The target is a putative pterin-4-alpha-carbinolamine dehydratase from Pseudomonadota.

Target sequence: MSEDLASQTCTPCRGGVPPLTPDEAEALLPQAPGWDLVDGATRLERRFSFANFAEALAFVDRVGQLAEEQGHHPEISFGWGHATVSWRTKKIKGLHRNDFIMAVRSGELVG

Starting antibody Fv, numbered sequentially along each chain: VH: EVQLVESGGGLVKPGGSLKLSCAASGFTRYYPEMSWVRQTPEKRLEWVAMIDAASSRIYYPDSVKGRFTISRDNAKNTLYLQMSSLRSEDTAMYYCARSKPAAILAYWGQGTLVTVSA VL: DIQMTQSPASQSASLGESVTITCLASQTIFDNLAWYQQKPGKSPQLLIYAADFLEDGVPSRFSGSGSGTKFSFKISSLQAEDFVSYYCQQDFSYPLTFGGGTKLEIK

A model of the two together, with the target as the first chain:
Amino acid sequence: MSEDLASQTCTPCRGGVPPLTPDEAEALLPQAPGWDLVDGATRLERRFSFANFAEALAFVDRVGQLAEEQGHHPEISFGWGHATVSWRTKKIKGLHRNDFIMAVRSGELVG
Amino acid sequence: EVQLVESGGGLVKPGGSLKLSCAASGFTRYYPEMSWVRQTPEKRLEWVAMIDAASSRIYYPDSVKGRFTISRDNAKNTLYLQMSSLRSEDTAMYYCARSKPAAILAYWGQGTLVTVSA
Amino acid sequence: DIQMTQSPASQSASLGESVTITCLASQTIFDNLAWYQQKPGKSPQLLIYAADFLEDGVPSRFSGSGSGTKFSFKISSLQAEDFVSYYCQQDFSYPLTFGGGTKLEIK
């Protein structure tokens, strides 16, 4: 199947679309190593570690660029030596395929 | 306003090489994904390369893989396509394209013609 | 690779009529489908993205629909400038692929 999330592109999430079920989210999770399903499989979250603040900030900027490119945006908390990135689709109060695409692609930015 | 201007097309013999350029403008803060797309004399559209902002994600179709190399210089806002081992079937109008959210091939230049003929 | 089968290859119609063009994907592409217009001697122009979102500045007589494997593109109340070529394109999976095109001709 051409289900390689890393190569896919986000599209606008339409209203009335149900969020991914926990089973559907669990099936996609192996493609997003290092990410956790949290809040009853309604959010993806991953904490990243760095040597200092400058490296964390540079990573956050790269995630921001990707988010603007794809039109789907995370919540980010970061500080000296760390960044936590959270993906969900607010419109459906849960997870959409976009969230997994972004988790995979943003995780690849730690390089 | 996004503007894309291709250059470097021309007549080349089979087995030859050619390097295309695309001058881009209108970006503000973030660099988009960029692509090359060609249109054959039969009017078929074929995507031939993509590169992301950081030059870390690069894709080609099998028809050009190993012969074409996409690259970019973000400081100059310029996209390149190095073509080698050219064949007659590579004859086409070559377009530069840039992405926007939900559309990988959102904005296109005017094209530059490449003719591969003995 | 995902094959896009576009039909018809050509279509004749009169001013004021409506036409529908179809694209079939060889596997699901969800809603990752775009429609382009190409005037003679010009590059393609994006009309519709994500199956049914109209690009800014595109007249409302153009519309798209579909998801999964079957997609439709409709022009209502044809104007003289609409008698040009149209292409669908999937951007779900690399390699990106296009339909074969539809040339719309005035009767």
């Amino acid at each position: 199947m051409s289900e390689d999330l890393a190569s896919q592109t986000c599209t606008p999430c339409r209203g009335g679309v149900p969020p991914l079920t926990p089973d559907e989210a669990e099936a996609l999770l192996p493609q997003a190593p290092g990410w956790d399903l949290v809040d009853g499989a309604t959010r993806l979250e991953r904490r990243f570690s760095f040597a200092n603040f400058a490296e964390a900030l540079a990573f956050v900027d790269r995630v921001g660029q990707l988010a603007e490119e794809q039109g789907h945006h995370p919540e980010i908390s970061f500080g000296w030596g760390h960044a936590t990135v959270s993906w969900r689709t607010k419109k459906i109060k849960g997870l959409h395929r976009n969230d997994f695409i972004m988790a995979v692609r943003s995780g690849e930015l730690v390089g | 306003e996004v503007q894309l201007v291709e250059s470097g097309g021309g007549l080349v013999k089979p087995g030859g090489s050619l390097k295309l350029s695309c001058a881009a403008s209108g970006f503000t803060r973030y660099y988009p994904e960029m692509s090359w797309v060609r249109q054959t004399p039969e009017k078929r559209l074929e995507w031939v390369a993509m590169i992301d902002a950081a030059s870390s994600r690069i894709y080609y179709p099998d028809s050009v893989k190993g012969r074409f190399t996409i690259s970019r210089d973000n400081a100059k806002n310029t996209l390149y396509l190095q073509m080698s081992s050219l064949r007659s079937e590579d004859t086409a109008m070559y377009y530069c394209a840039r992405s926007k959210p939900a559309a990988i091939l959102a904005y296109w230049g005017q094209g530059t013609l490449v003719t591969v003929s003995a | 690779d995902i094959q896009m089968t576009q039909s018809p290859a050509s279509q004749s119609a009169s001013l004021g009529e409506s036409v529908t063009i179809t694209c079939l994907a060889s596997q699901t592409i969800f809603d990752n489908l775009a429609w382009y217009q190409q005037k003679p001697g010009k590059s393609p122009q994006l009309l519709i993205y994500a199956a049914d979102f109209l690009e800014d500045g595109v007249p409302s007589r153009f519309s798209g629909s579909g998801s999964g494997t079957k997609f439709s593109f409709k022009i209502s109340s044809l104007q003289a400038e609409d008698f040009v070529s149209y292409y669908c394109q999937q951007d779900f999976s690399y390699p990106l692929t296009f339909g074969g095109g539809t040339k719309l001709e005035i009767k």

All structures and binding outcomes here are computed predictions, not measurements.

## Variant 1: VH position 100

VH Lys100Tyr, in CDR-H3, gives far lower predicted affinity than the starting design. The lysine has no steady target contact, yet with tyrosine the complex cannot be modelled reliably. The contacts don't explain this, though the ring may disturb the loop.

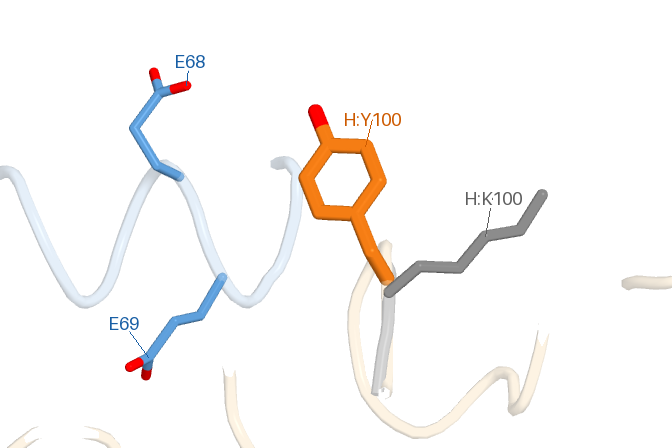
VH Lys100Tyr near target Glu68 and Glu69, with the old side chain gray, the new one orange and target residues blue. These views use one predicted model apiece and draw its polar contacts as dashes; the text goes by what most predictions agree on, which may be fewer bonds.

## Variant 2: VH positions 30 and 31

Predicted affinity is lower with VH Tyr30Glu/Tyr31Arg. In CDR-H1, Tyr30 lies against target Gln65 and Glu68, while Tyr31 makes a backbone hydrogen bond to Gln65. The charged pair leaves the binding mode uncertain, and neither substitution can be blamed individually.

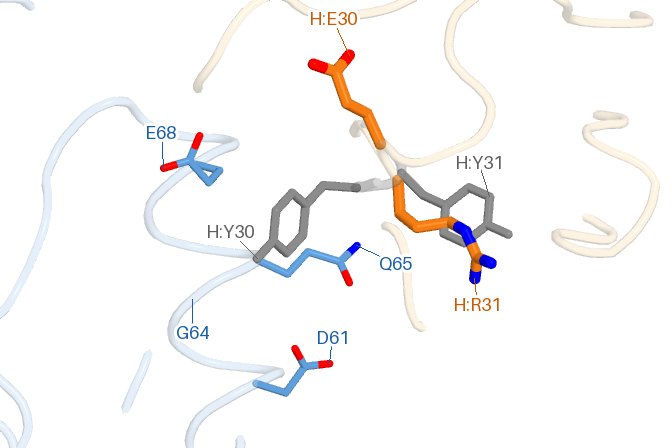
VH Tyr30Glu/Tyr31Arg overlaid on the earlier pose, near target Gln65 and Glu68.

## Variant 3: VH positions 32 and 100

VH Pro32His/Lys100Tyr has much lower predicted affinity. Pro32 only grazes target Glu69, and the variant finds no dependable placement. Since Lys100Tyr does similar damage alone, this says little about histidine.

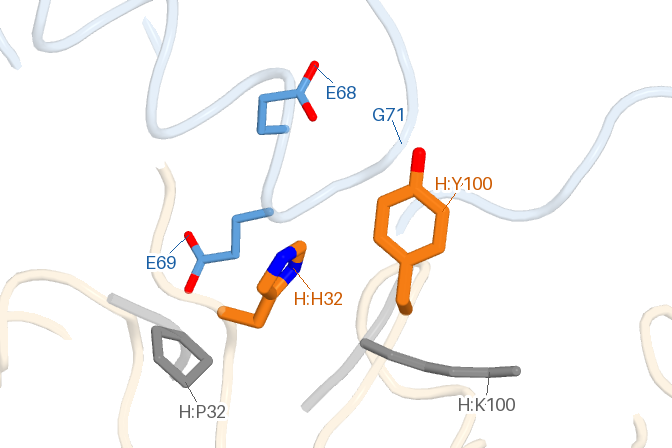
VH Pro32His/Lys100Tyr near target Glu68, Glu69 and Gly71.

## Variant 4: VH position 32 and VL position 93

Combining VH Pro32Phe with VL Ser93Thr gives higher predicted affinity, and this becomes the working design. Phe32 rests against target Glu69, which proline hardly reached. In CDR-L3, Ser93 had no lasting contact, whereas Thr93 hydrogen-bonds to the backbone and side chain of target Ser7. Either substitution, or both, could be responsible.

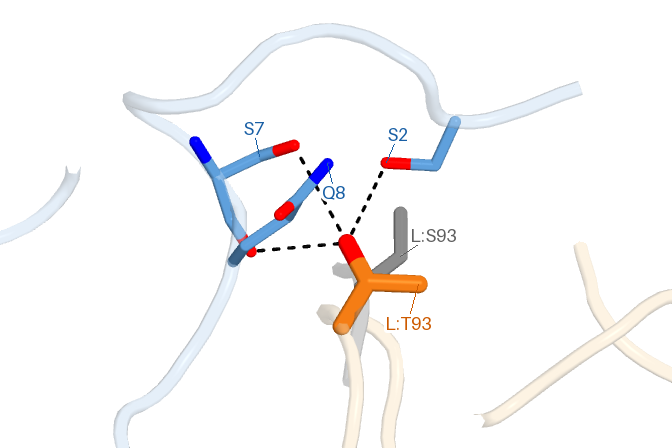
VL Ser93Thr near target Ser2, Ser7 and Gln8.

## Variant 5: VH position 31

With VH Tyr31Asp, predicted affinity falls far below the working design's. Tyr31 had a backbone hydrogen bond to target Gln65, and the variant has no trustworthy pose. Aspartate plausibly suffers from bringing negative charge near target Glu68, and it also removes the ring.

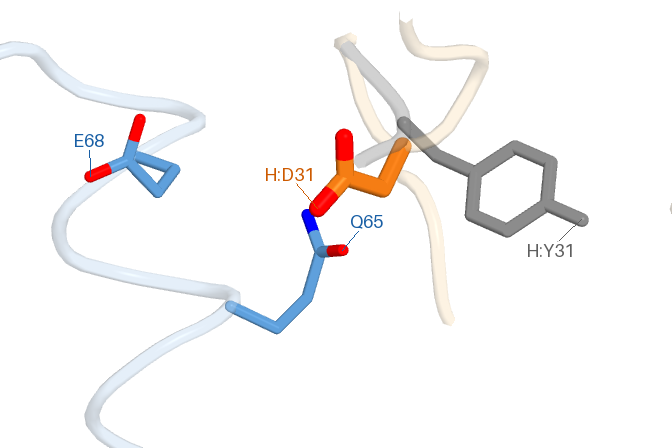
VH Tyr31Asp overlaid on the earlier pose, beside target Gln65 and Glu68.

## Variant 6: VL position 30

VL Phe30Asp, in CDR-L1, lowers predicted affinity sharply. The phenylalanine lies against target Arg97. Aspartate could in principle form a salt bridge there, but no convincing complex emerges, suggesting that this arginine is better served by a broad aromatic surface.

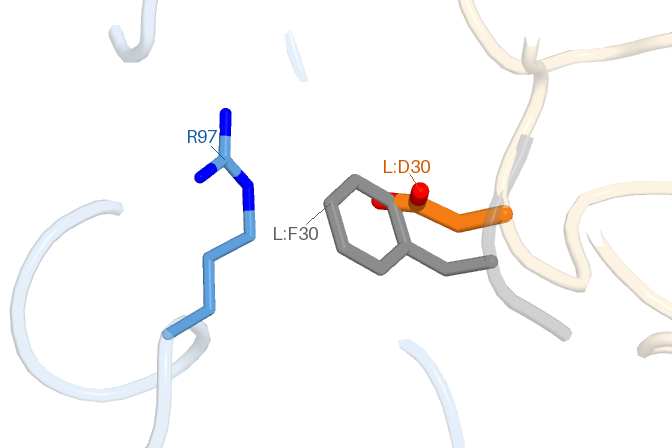
VL Phe30Asp beside target Arg97.

## Variant 7: VH positions 33 and 105

For VH Glu33Ile/Leu105Phe, predicted affinity is lower. Isoleucine keeps the contact with target Glu69 and removes a like-charge pairing, but gives up Glu33's hydrogen bond to target Gln70. Neither residue at VH 105 steadily touches the target. VH Ala53 gains contact with target Gln65, while VH Ala103 loses target Thr9. The lost hydrogen bond may matter, but its effect isn't isolated.

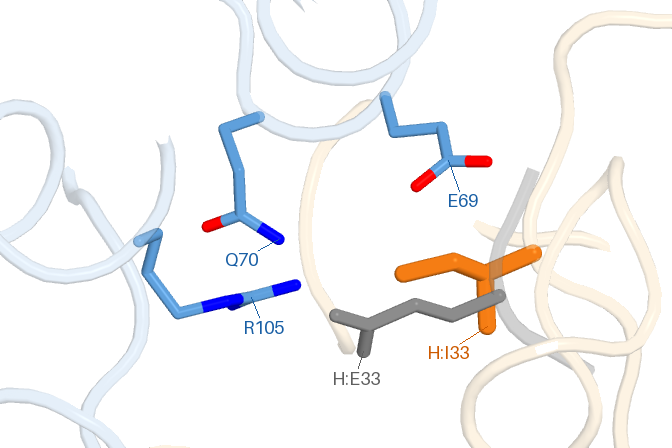
VH Glu33Ile near target Glu69, Gln70 and Arg105.

## Variant 8: VH position 32

Enlarging the ring with VH Phe32Trp yields lower predicted affinity. Both side chains sit against target Glu69, so the contacts offer no explanation. Tryptophan may simply be too bulky.

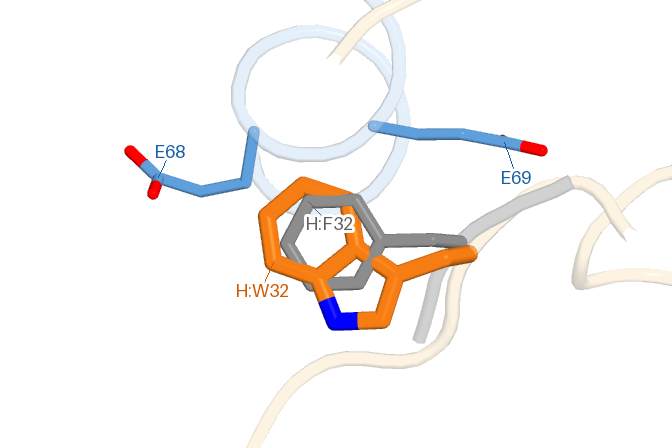
VH Phe32Trp near target Glu68 and Glu69.

## Variant 9: VH position 102

Predicted affinity is far lower after VH Ala102Gly. This CDR-H3 alanine nestles against target Cys10 and shares a backbone-to-backbone hydrogen bond with target Glu69. Glycine merely brushes target Cys10, Thr11 and Pro12. VH Ala53 also loses its backbone hydrogen bond to Glu69, and VH Ala103 its contact with target Thr9. The methyl group probably both fills space and steadies the loop.

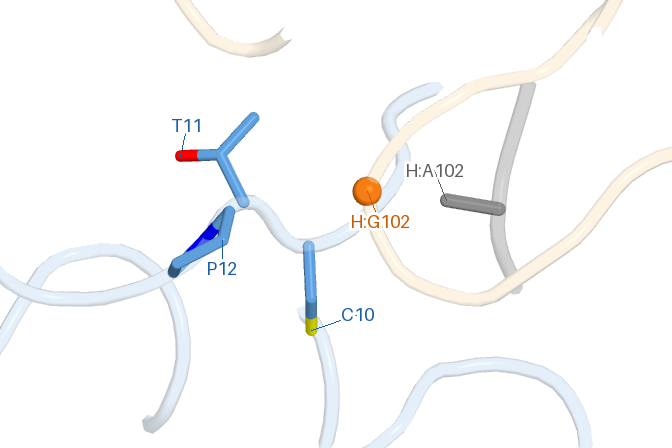
VH Ala102Gly near target Cys10, Thr11 and Pro12, with the old binder overlaid on the new pose.

## Variant 10: VL position 31

VL Asp31Asn leads to higher predicted affinity and is carried into the working design. It trades a salt bridge with target Arg14 for a hydrogen bond to the backbone of target Pro12. VL Asp52 gains a backbone hydrogen bond to Arg14 as VL Ala50 loses one, and VH Tyr31 loses its bond to target Gln65. Unlike aspartate, asparagine can donate to a backbone carbonyl, which may suit this loop better.

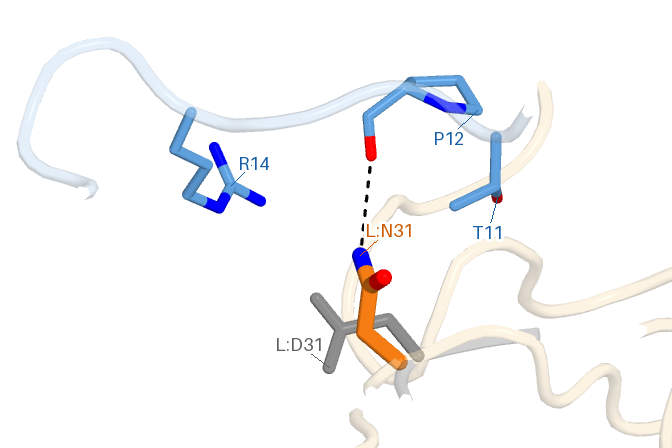
VL Asp31Asn near target Thr11, Pro12 and Arg14.

## Variant 11: VH position 57

VH Arg57Gly, in CDR-H2, brings much lower predicted affinity. The arginine hydrogen-bonds to the backbone of target Ala6 and lies against target Arg105 despite their shared charge. With glycine the pose is uncertain, so those contacts appear to outweigh any repulsion.

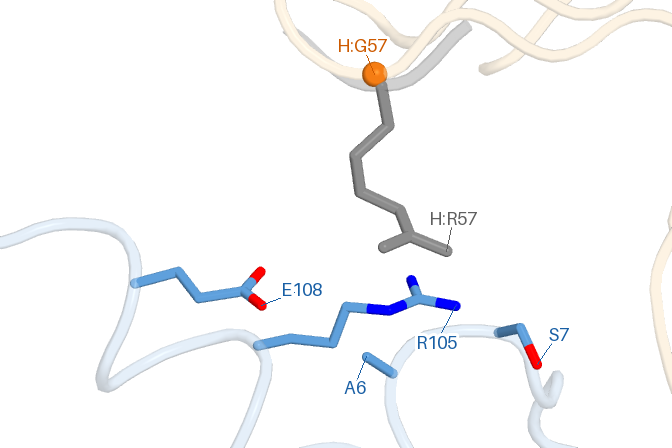
VH Arg57Gly overlaid on the earlier pose, near target Ala6, Arg105 and Glu108.

## Variant 12: VH position 52

Introducing VH Asp52His makes predicted affinity far lower. The CDR-H2 aspartate sits close to the like-charged target Glu69, whereas histidine touches Glu69 and hydrogen-bonds to both it and target Arg105. These contacts look more favorable and don't account for the result.

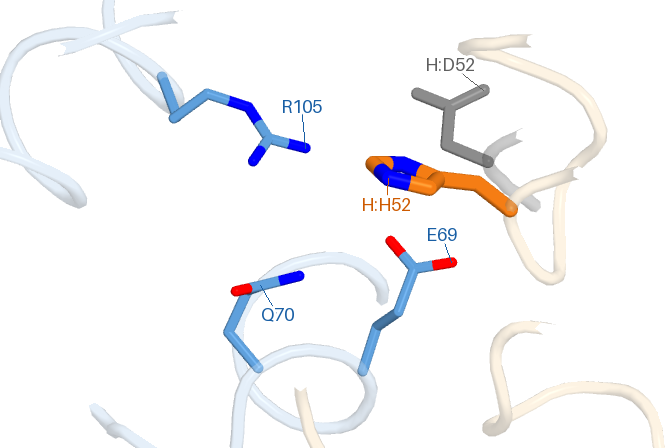
VH Asp52His near target Glu69, Gln70 and Arg105.

## Variant 13: VL position 93

Predicted affinity is essentially unchanged by VL Thr93Leu, and the working design keeps threonine. Leucine replaces the hydrogen bonds to target Ser7 with packing against target Glu3, Ser7 and Gln8. Meanwhile VH Tyr31 picks up target Gln65 and Glu68, and VH Tyr30 loses Glu68. Packing seems able to stand in for hydrogen bonding here.

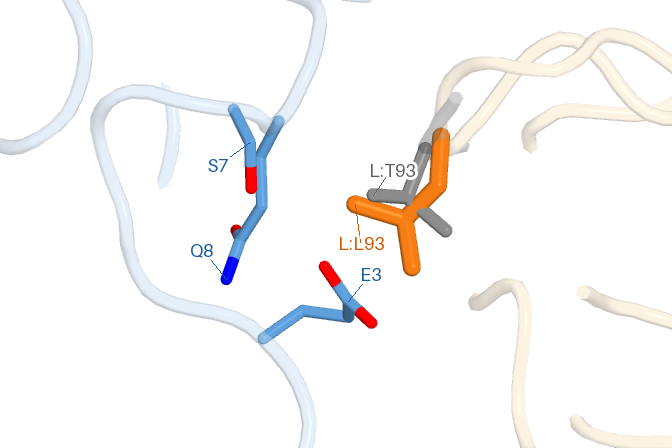
VL Thr93Leu near target Glu3, Ser7 and Gln8.

## Variant 14: VH positions 30 and 104

VH Tyr30Thr/Ile104Leu comes out with far lower predicted affinity. Thr30 loses the tyrosine's contacts with target Gln65 and Glu68, although VH Tyr31 takes them up. Leu104 meets target Thr9, where isoleucine skimmed Thr11 and Pro12. VH Pro101 loses target Gln70, and VH Ala102 shifts to Pro12, giving up target Cys10 and its backbone bond with target Glu69. That CDR-H3 rearrangement may be the cost, and either substitution could cause it.

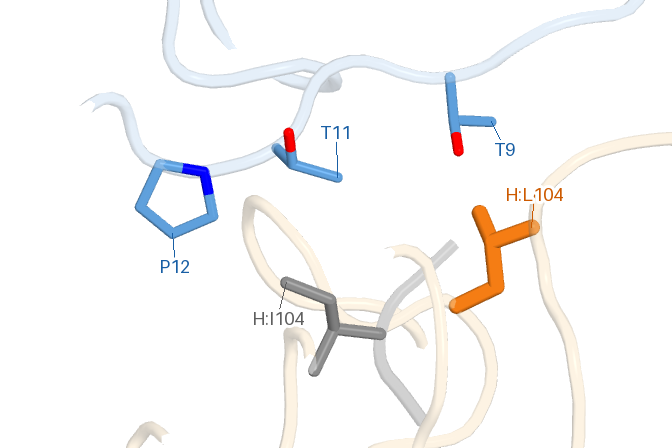
VH Ile104Leu near target Thr9, Thr11 and Pro12.

## Variant 15: VH position 101

With VH Pro101Arg, predicted affinity is higher, making this the working design. Proline contacts target Gln70 and Gly71. Arginine spans target Pro12 and Gly71 and hydrogen-bonds to the Gly71 backbone, so its reach and donor groups probably help. VH Tyr31 also settles against target Gln65, Glu68 and Glu69, while VH Tyr30 loses Glu68.

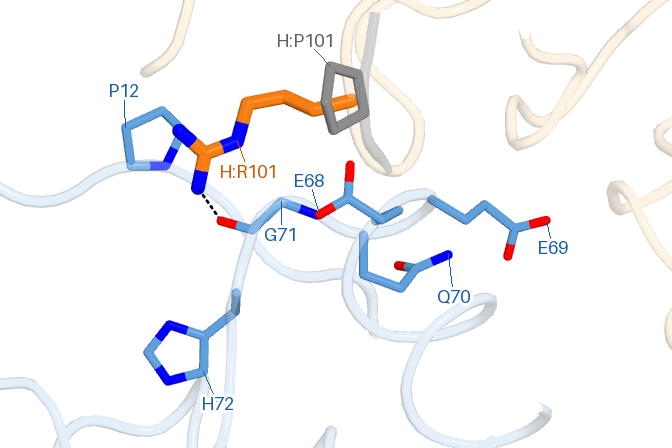
VH Pro101Arg near target Pro12, Gln70 and Gly71.

## What the predictions favor

The best design carries VH Pro32Phe/Pro101Arg and VL Asp31Asn/Ser93Thr. Its interface is confidently modelled, and its predicted affinity is far higher than the starting design's.

Final sequence: VH: EVQLVESGGGLVKPGGSLKLSCAASGFTRYYFEMSWVRQTPEKRLEWVAMIDAASSRIYYPDSVKGRFTISRDNAKNTLYLQMSSLRSEDTAMYYCARSKRAAILAYWGQGTLVTVSA VL: DIQMTQSPASQSASLGESVTITCLASQTIFNNLAWYQQKPGKSPQLLIYAADFLEDGVPSRFSGSGSGTKFSFKISSLQAEDFVSYYCQQDFTYPLTFGGGTKLEIK

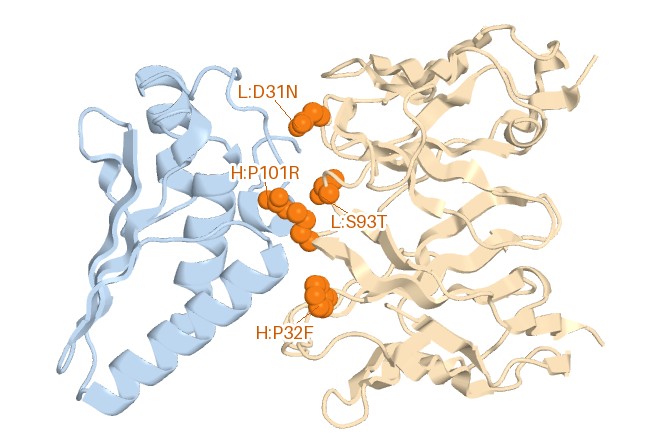
The final complex, with the target pale blue, the binder pale orange and side chains that differ from the start as orange spheres.

The predictions favor a binder that grips the target's N-terminal stretch from Ala6 to Arg14 together with the region from Gln65 to Gly71. Hydrogen-bond donors that reach target backbone do well: VL Asn31 to Pro12, VH Arg101 to Gly71 and VH Arg57 to Ala6. Aromatics suit VL 30 against target Arg97 and VH 31 and 32 against the helix bearing Glu69, with phenylalanine preferred to tryptophan at VH 32. VH 102 favors alanine against target Cys10, while VL 93 accepts threonine or leucine.

Avoid aspartate at VH 31 or VL 30, glycine at VH 57 or 102, and tyrosine at VH 100. Be wary of removing a like-charge pairing on sight, since every variant replacing VH Glu33, Asp52 or Arg57 has lower predicted affinity.